Design review: an antibody Fv against a bacterial HPt domain-containing protein

Target, the HPt domain-containing protein (possibly a single domain of it): MNEKPNFNYIDQLADGDLDFKAKLVVVIKKEFPLELQQYHAAVSSNNLFQIAEVVHKLKNKISMLGMESGYLIAQEYEENLKQNSTSKAARFEEVLALMNAFINSF

Starting Fv, with VH and VL each numbered sequentially: VH: QVKLQQSGAEFVKAGASVKLSCKTSGYSLTGLLLHWVKQSPGQGLEWIGEINLIRGKANYNQKFKGKATLTVDKSSSTAYMHLNSLTSEDSAVYYCTSIPPPAGSWGQGTTVTVSS VL: DIELTQSPLSLPVSLGDQASISCTSSQSLLDSNGKTRLHWYLQKPGQSPKLLIYTVSNRLSGVPDRFSGSGSGTDFTLKISRVEAADLGIYFCSQTLQRSLTFGGGTKLEIK

Computed backbone of the complex, before any changes:
């Protein structure tokens, strides 16, 4: 996947307010690792409803950090889970790896 | 996906004002910047402005300054567009839409019909 | 503001024809992350615009592969390899490079 996370959308939301951006970044840095743990725990328990709930939260952060194709992968995966399918799980893990690397870089 | 639910059609007289609404449903970080777009009959799409649903700050197309005012009620996750001093040129379908593609979605549109 | 010019404004076709729609931008739509912020929408009668292709060439899930987008710099093309009745309507290009969104004037795809 050639797509990379970025701050474009967050910068639009902040509109020059650096304190607002910093607070939003802090929230993402705090919540993403917890949601990643929740995701893998849900996968281990094979609870598709719970997996879909955590994917929904992660999908929003994926979009917030500017991943467009990553968002669509997450959206399709969430929909598949609601229909009792794990199709796209491996593609979603690729997106999570890119997100994790980016979030750890700042 | 964020869902955008717009208010119903408006039939108003020239010189009046109208307030249109666009409600976001559910929690979504992708719906935090909301745009309004005008579509006149048989014509293209014109950007009116945007509003940040967290900060309440609006930015406008210069053409619509003085015509449109964008506000937000954060407690109900509802954005509003107030159009003043209506003329027949304001008769159009008005959309709210979130960005960025592909995550964004469009409301169903609100038709405003201005009679003389 | 960034101007988007579409051609043709009306495109009469027979079902099964190939269709080609052009969108030209007054300036480059390439952002600082290497993405070109040009998108294509279809609006059917009585409906809101629906996204077909984002970032020049990426089809949204559920969009048939007979739709393809291409281009670079300022010149972009949407192609439909075999027009079906469901494809009729008005096509818009759109840019999101600048916060002040702009749209092409639209291309009406209709039956001859």
């Amino acid at each position: 996947m050639n797509e990379k996370p970025n701050f474009n959308y967050i910068d639009q939301l902040a509109d020059g307010d650096l304190d607002f951006k910093a607070k939003l970044v802090v929230v993402i840095k705090k919540e993403f690792p917890l949601e990643l743990q929740q995701y893998h725990a849900a996968v281990s328990s094979n609870n598709l409803f719970q997996i879909a709930e955590v994917v929904h939260k992660l999908k929003n952060k994926i979009s917030m950090l500017g991943m467009e194709s990553g968002y669509l992968i997450a959206q399709e995966y969430e929909e598949n889970l609601k229909q009792n399918s794990t199709s796209k799980a491996a593609r979603f893990e690729e997106v999570l790896a890119l997100m994790n690397a980016f979030i750890n870089s700042f | 996906q964020v869902k955008l639910q717009q208010s119903g059609a408006e039939f108003v007289k020239a010189g009046a004002s109208v307030k249109l609404s666009c409600k976001t449903s559910g929690y979504s970080l992708t719906g935090l910047l909301l745009h309004w777009v005008k579509q006149s009959p048989g014509q293209g799409l014109e950007w009116i402005g945007e509003i940040n649903l967290i900060r309440g700050k609006a930015n406008y197309n210069q053409k619509f300054k003085g015509k449109a005012t964008l506000t937000v009620d954060k407690s109900s996750s509802t954005a509003y567009m107030h159009l003043n001093s209506l003329t027949s040129e304001d008769s159009a379908v008005y959309y709210c839409t979130s960005i960025p593609p592909p995550a964004g979605s469009w409301g169903q549109g609100t038709t405003v019909t201005v009679s003389s | 503001d960034i101007e988007l010019t579409q051609s043709p404004l009306s495109l009469p076709v027979s079902l099964g024809d190939q269709a080609s729609i052009s969108c030209t931008s007054s300036q480059s739509l390439l952002d600082s992350n290497g993405k070109t912020r040009l998108h294509w929408y279809l609006q059917k009668p009585g409906q809101s615009p629906k996204l077909l292709i984002y970032t020049v060439s990426n089809r949204l899930s559920g969009v048939p592969d007979r739709f393809s987008g291409s281009g670079s710099g300022t010149d972009f093309t949407l192609k439909i390899s075999r027009v079906e009745a469901a494809d009729l309507g008005i096509y818009f290009c759109s840019q999101t490079l600048q916060r002040s969104l702009t749209f092409g004037g639209g291309t009406k795809l209709e039956i001859k």

All structures and effects described here were predicted by computation, and none was measured by experiment.

Trial 1. VH Leu33Tyr/Asn52Gly changed two CDR residues. Leu33, in CDR-H1, packed against target Tyr9, Gln12 and Leu13 and hydrogen-bonded to Tyr9 through its backbone. Asn52, in CDR-H2, hydrogen-bonded to the backbone of target Leu13. Against the parent, here the starting Fv, predicted binding was far weaker. The variant could not be placed reliably on the target, so its contacts were unknown. Tyrosine may have crowded the leucine's site while glycine gave up a hydrogen bond, but the two effects could not be separated.

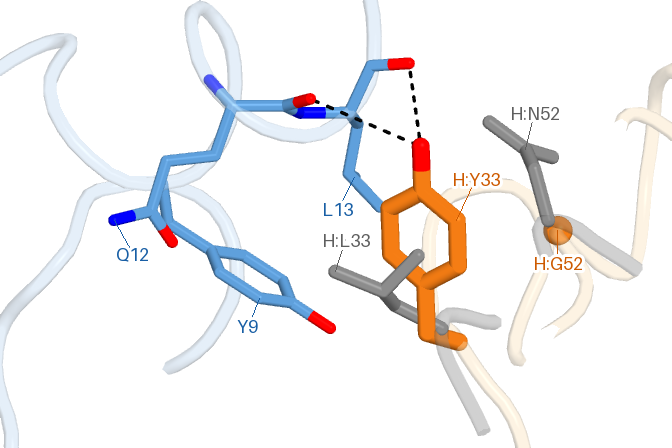
VH Leu33Tyr/Asn52Gly beside target Tyr9, Gln12 and Leu13, with old side chains in gray, new ones in orange and target residues in blue. These views use one predicted model apiece and draw its polar contacts as dashes; only those that persist from model to model count as bonds in the text.

Trial 2. VL Arg37Ala/Thr55Ile replaced two partners of target Glu68: Arg37 in CDR-L1 formed a salt bridge with it, and Thr55 in CDR-L2 a hydrogen bond. The model suggested that this variant might well bind less tightly than the parent. No dependable binding geometry emerged. Neither new side chain can donate a hydrogen bond, so the pair probably left the carboxylate poorly satisfied.

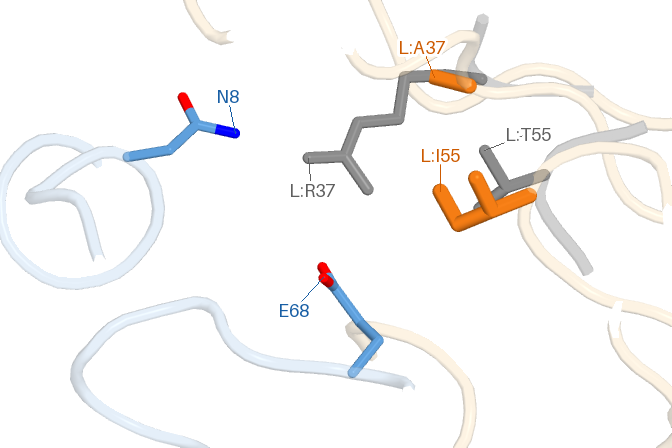
VL Arg37Ala/Thr55Ile with target Asn8 and Glu68.

Trial 3. VL Asp31Trp altered a CDR-L1 residue that hydrogen-bonded to target Asn8. Predicted affinity went sharply down. The arrangement of the complex was uncertain, but a bulky indole was plausibly a poor substitute for a small polar group next to the asparagine.

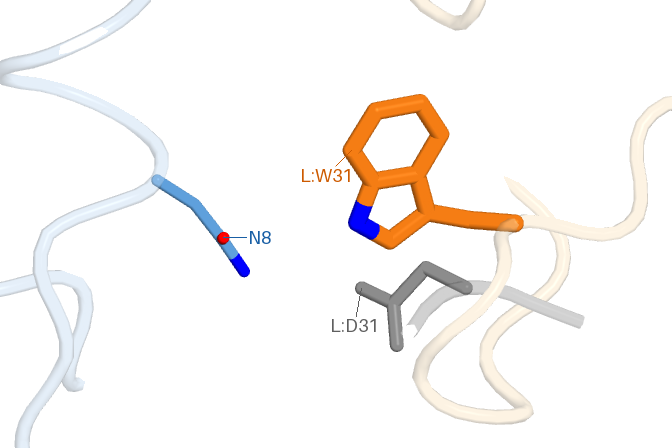
VL Asp31Trp next to target Asn8.

Trial 4. VH Ala103Thr/VL Asp31Phe combined an edit in CDR-H3, where Ala103 rested on target Tyr71, with another replacement of the aspartate bonded to target Asn8. In silico, the pair lowered affinity greatly. There was no trustworthy model of the new contacts. The result fitted the idea that an aromatic ring is unsuitable at VL position 31, although the branched threonine could also have contributed.

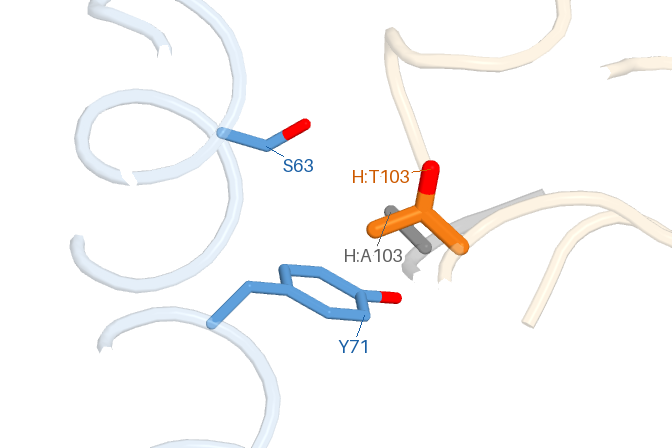
VH Ala103Thr with target Ser63 and Tyr71.

Trial 5. VH Gly31Thr added a side chain in CDR-H1, where the glycine only grazed target Tyr9. Relative to the parent, computed binding persisted essentially unchanged. The threonine found no stable partner, and VL Asn33 lost its hydrogen bond to target Asn8. The added atoms apparently offered the interface little, and the edit was not kept.

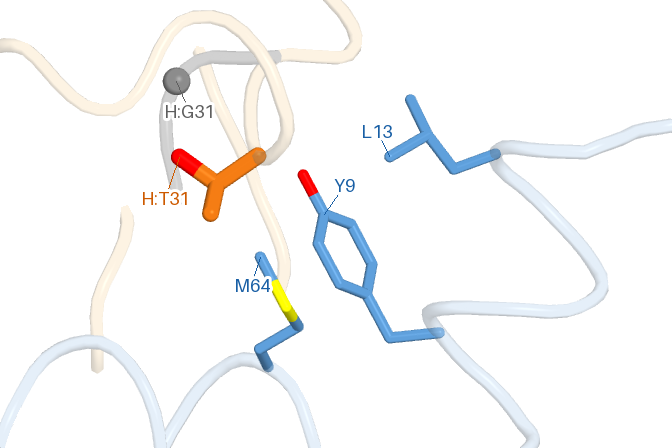
VH Gly31Thr near target Tyr9, Leu13 and Met64, with the old binder laid onto the new pose.

Trial 6. VH Leu33Arg changed only the leucine that lay against target Tyr9, Gln12 and Leu13. The variant showed a large predicted loss of affinity. Its position on the target was unresolved. Arginine would bring a long, charged group into a largely nonpolar contact. Together with trial 1, this suggested that the site favored a compact hydrophobic side chain.

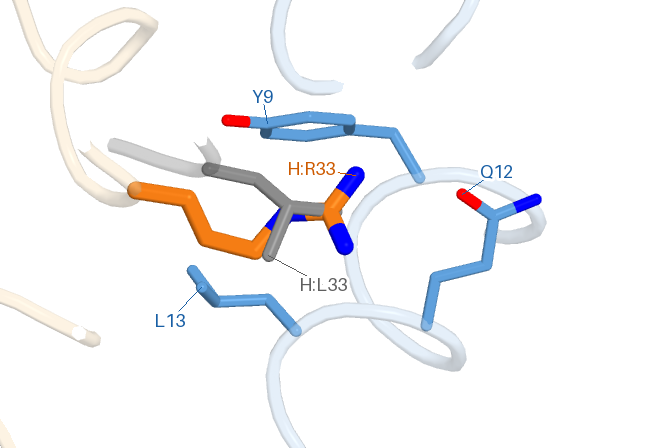
VH Leu33Arg among target Tyr9, Gln12 and Leu13.

Trial 7. VH Gly31Ala/VL Leu60Met changed the glycine at the edge of target Tyr9 and a CDR-L2 leucine that packed against target Leu72. Predicted binding was about equivalent to the parent's. Alanine made no lasting contact, while methionine took over the packing on Leu72. VL Arg99 gained a hydrogen bond to the backbone of target Gln12, and VL Asn33 lost its bond to target Asn8. Methionine seemed an adequate hydrophobic stand-in, but neither edit was carried forward.

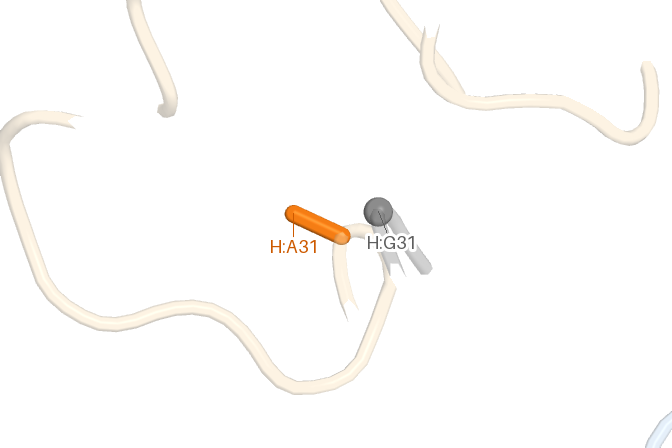
VH Gly31Ala, with no target residue near enough to be drawn.

Trial 8. VL Leu60Asp put an acid in place of the same leucine on target Leu72. Taken alone, this edit was expected to make the Fv bind less tightly than the parent. The complex could not be modelled with confidence. Unlike leucine or methionine, aspartate is short and charged, so it probably could not cover the hydrophobic surface of Leu72.

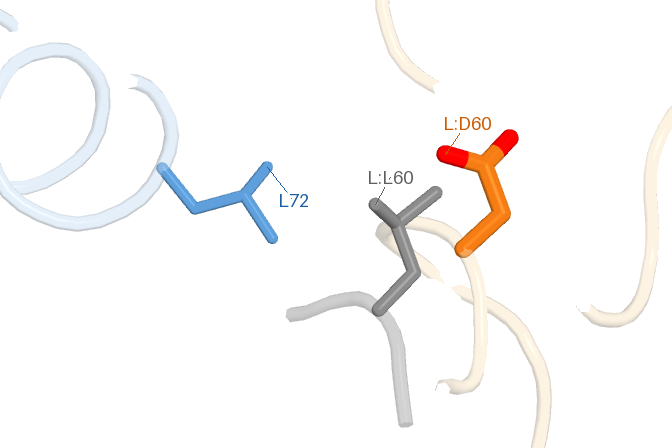
VL Leu60Asp beside target Leu72.

Trial 9. VL Arg37Tyr replaced the arginine paired with target Glu68, this time with VL Thr55 intact. Computed affinity fell steeply. No convincing bound arrangement was found. Tyrosine can donate a hydrogen bond but has no positive charge, and losing that charge was a likely cause here as in trial 2. The rigid ring may have added a problem of fit.

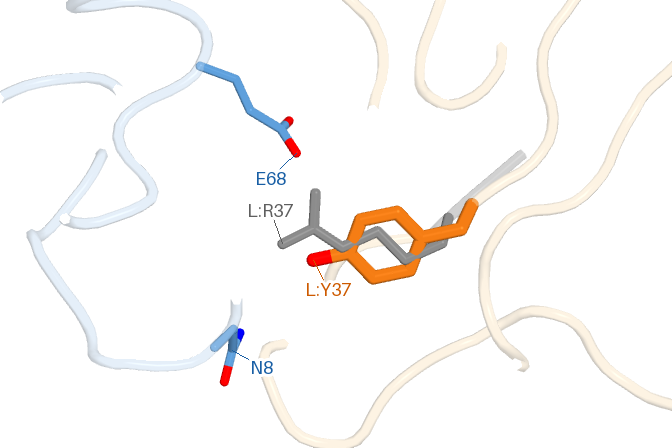
VL Arg37Tyr with target Asn8 and Glu68.

Trial 10. VH Pro102Trp enlarged a CDR-H3 residue that packed against target Glu68 and Leu72. In silico, the edit did not appreciably alter affinity. Tryptophan kept the contact with Glu68 and exchanged Leu72 for target Tyr71. Elsewhere, VH Arg55 gained packing against target Asp17, and VL Lys35 lost a hydrogen bond to the backbone of target Gly66. The ring was accommodated but seemed merely to trade contacts, so the parent stayed.

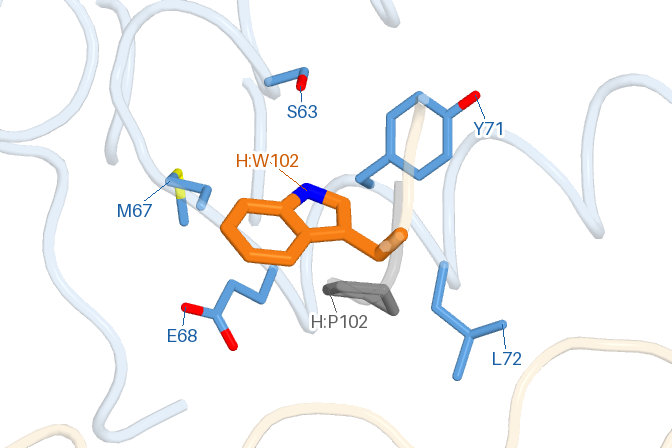
VH Pro102Trp near target Glu68, Tyr71 and Leu72.

Trial 11. VH Thr30Ile/Asn52Phe made two polar positions hydrophobic. Thr30, in CDR-H1, only brushed target Asn60, and Asn52 hydrogen-bonded to the backbone of target Leu13. Relative to the parent, predicted binding improved. Ile30 packed against target Leu24 and Met64, and Phe52 against target Leu13 and Phe20. CDR-H3 contacts shifted too: Pro101 took over target Tyr9 from Pro100 and reached Ser63, while Pro102 left target Glu68 and took over Tyr71 from Ala103. Covering more nonpolar surface probably outweighed the lost hydrogen bond, though neither edit could be credited separately. This variant became the parent.

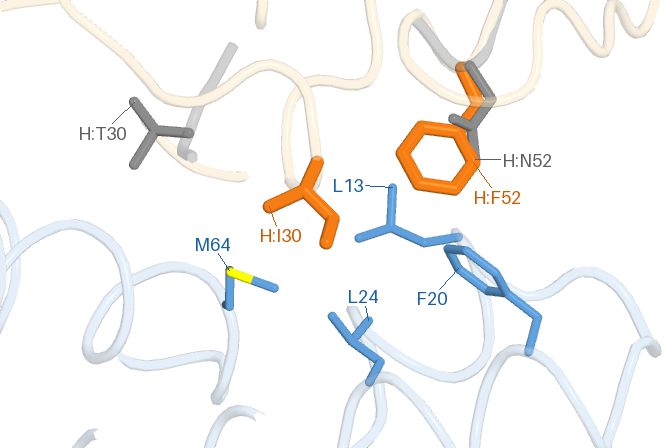
VH Thr30Ile/Asn52Phe with target Leu13, Phe20, Leu24 and Met64, the old binder laid onto the new pose.

Trial 12. VH Phe52Asn/VL Arg37Glu reverted the phenylalanine lying on target Leu13 and Phe20 and reversed the charge facing target Glu68. The variant gave a predicted loss of affinity. Asn52 recovered its hydrogen bond to the Leu13 backbone, and Glu37 sat close to the like charge of Glu68. VH Pro100 and Pro102 regained their starting contacts, but VH Tyr27 lost those it had in the parent with target Asn60 and Ser63. Repulsion was a plausible cause, consistent with the other Arg37 replacements, although the reduced packing may have shared in it.

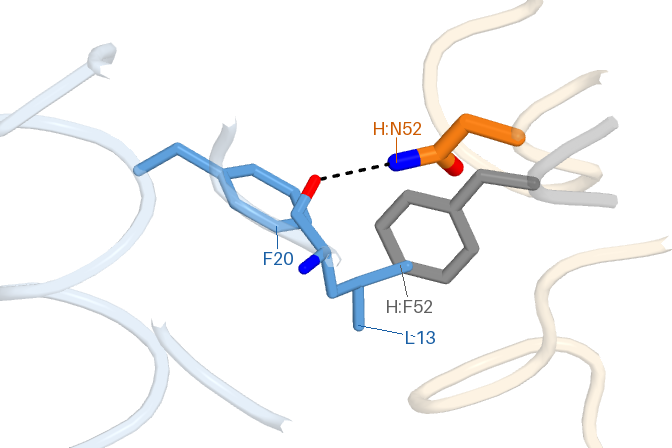
VH Phe52Asn beside target Leu13 and Phe20.

Trial 13. VH Ile54Tyr changed a CDR-H2 residue that, in this parent, made only marginal contact with target Phe20. Against the parent, predicted binding was stronger. The tyrosine packed against Phe20, and VH Pro101 exchanged target Ser63 for Glu68. The longer aromatic side chain probably reached a ring that isoleucine had left mostly uncovered. The edit was kept in the new parent.

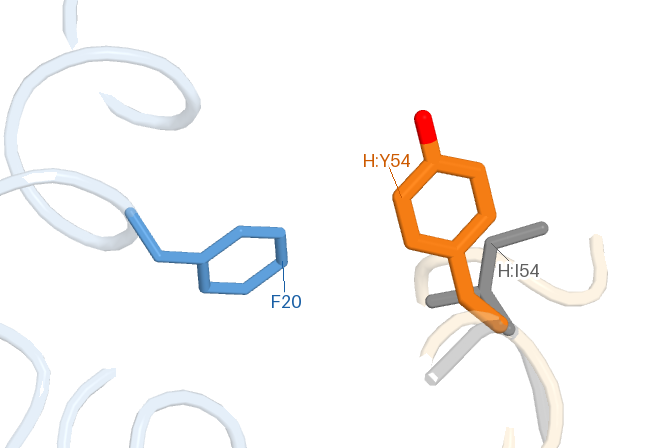
VH Ile54Tyr next to target Phe20.

Trial 14. VH Phe52Pro/Pro101Ile changed the phenylalanine on target Leu13 and Phe20 and a CDR-H3 proline that packed against target Tyr9 and Glu68. The model suggested that this variant might well bind more tightly than the parent. Ile101 packed against target Glu68 and Leu72, whereas Pro52 scarcely reached Leu13. VH Ile30 gained contact with Phe20, and VH Arg55 packed against target Ala14 and hydrogen-bonded to the Leu13 backbone. The salt bridge from VH Lys57 to target Asp15 was lost, as was a hydrogen bond from VL Arg99 to the target Gln12 backbone. Neighbors seemed to take over the work of position 52, so an aromatic there was not essential. Either that rearrangement or the new packing on Leu72 could explain the gain, and both edits passed into the parent.

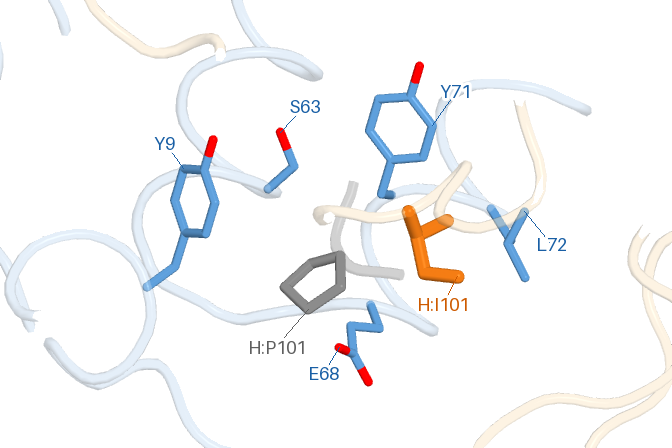
VH Pro101Ile with target Tyr9, Glu68, Tyr71 and Leu72.

Trial 15. VH Gly31Thr was applied to a parent in which the glycine backbone hydrogen-bonded to target Tyr9. Predicted affinity went down. Threonine kept that bond and added packing against target Met64, but the adjacent VH Ile30 lost contact with target Leu24. An edit that had been neutral in trial 5 may have become costly because there was now an isoleucine beside it to dislodge. The parent was retained.

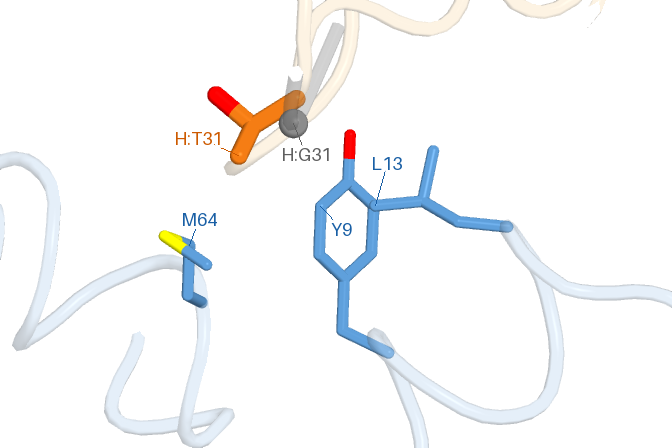
VH Gly31Thr near target Tyr9, Leu13 and Met64.

The best design was the variant from trial 14, carrying VH Thr30Ile/Asn52Pro/Ile54Tyr/Pro101Ile with VL unchanged. It was predicted to bind far more strongly than the starting Fv, and its interface was modelled with confidence.

Final Fv: VH: QVKLQQSGAEFVKAGASVKLSCKTSGYSLIGLLLHWVKQSPGQGLEWIGEIPLYRGKANYNQKFKGKATLTVDKSSSTAYMHLNSLTSEDSAVYYCTSIPIPAGSWGQGTTVTVSS VL: DIELTQSPLSLPVSLGDQASISCTSSQSLLDSNGKTRLHWYLQKPGQSPKLLIYTVSNRLSGVPDRFSGSGSGTDFTLKISRVEAADLGIYFCSQTLQRSLTFGGGTKLEIK

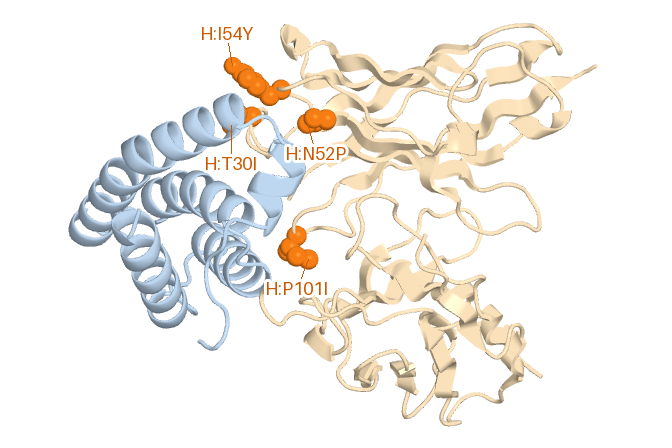
The whole final complex, with the target in pale blue, the binder in pale orange and side chains that differ from the start as orange spheres.

The predictions favored hydrophobic coverage of the target's helices. VH Ile30 and Tyr54 covered target Phe20, with Ile30 also reaching Leu24. VH Leu33 lay against target Tyr9 and Gln12, and VH Tyr27 against Asn60, Ser63 and Met64. VH Ile101 and VL Leu60 shared target Leu72, while VH Pro102 met Tyr71. These sites appeared to suit aliphatic residues at VH 30, 33 and 101, an aromatic at VH 54, and leucine or methionine at VL 60. Variants with proline or phenylalanine at VH 52 both advanced, though each had a second edit.

Around that packing, the favored design met the target's acids with positive charge: VL Arg37 and Lys35 at Glu68, Lys35 also at Glu3, VH Arg55 at Asp17 and VL Arg99 at Asp15. Of these, only Arg37 was edited, and every variant lacking it had weaker predicted binding. The predictions also argued against arginine and possibly tyrosine at VH 33, an acid at VL 60, aromatics at VL 31, and threonine in place of VH Gly31 once Ile30 was present.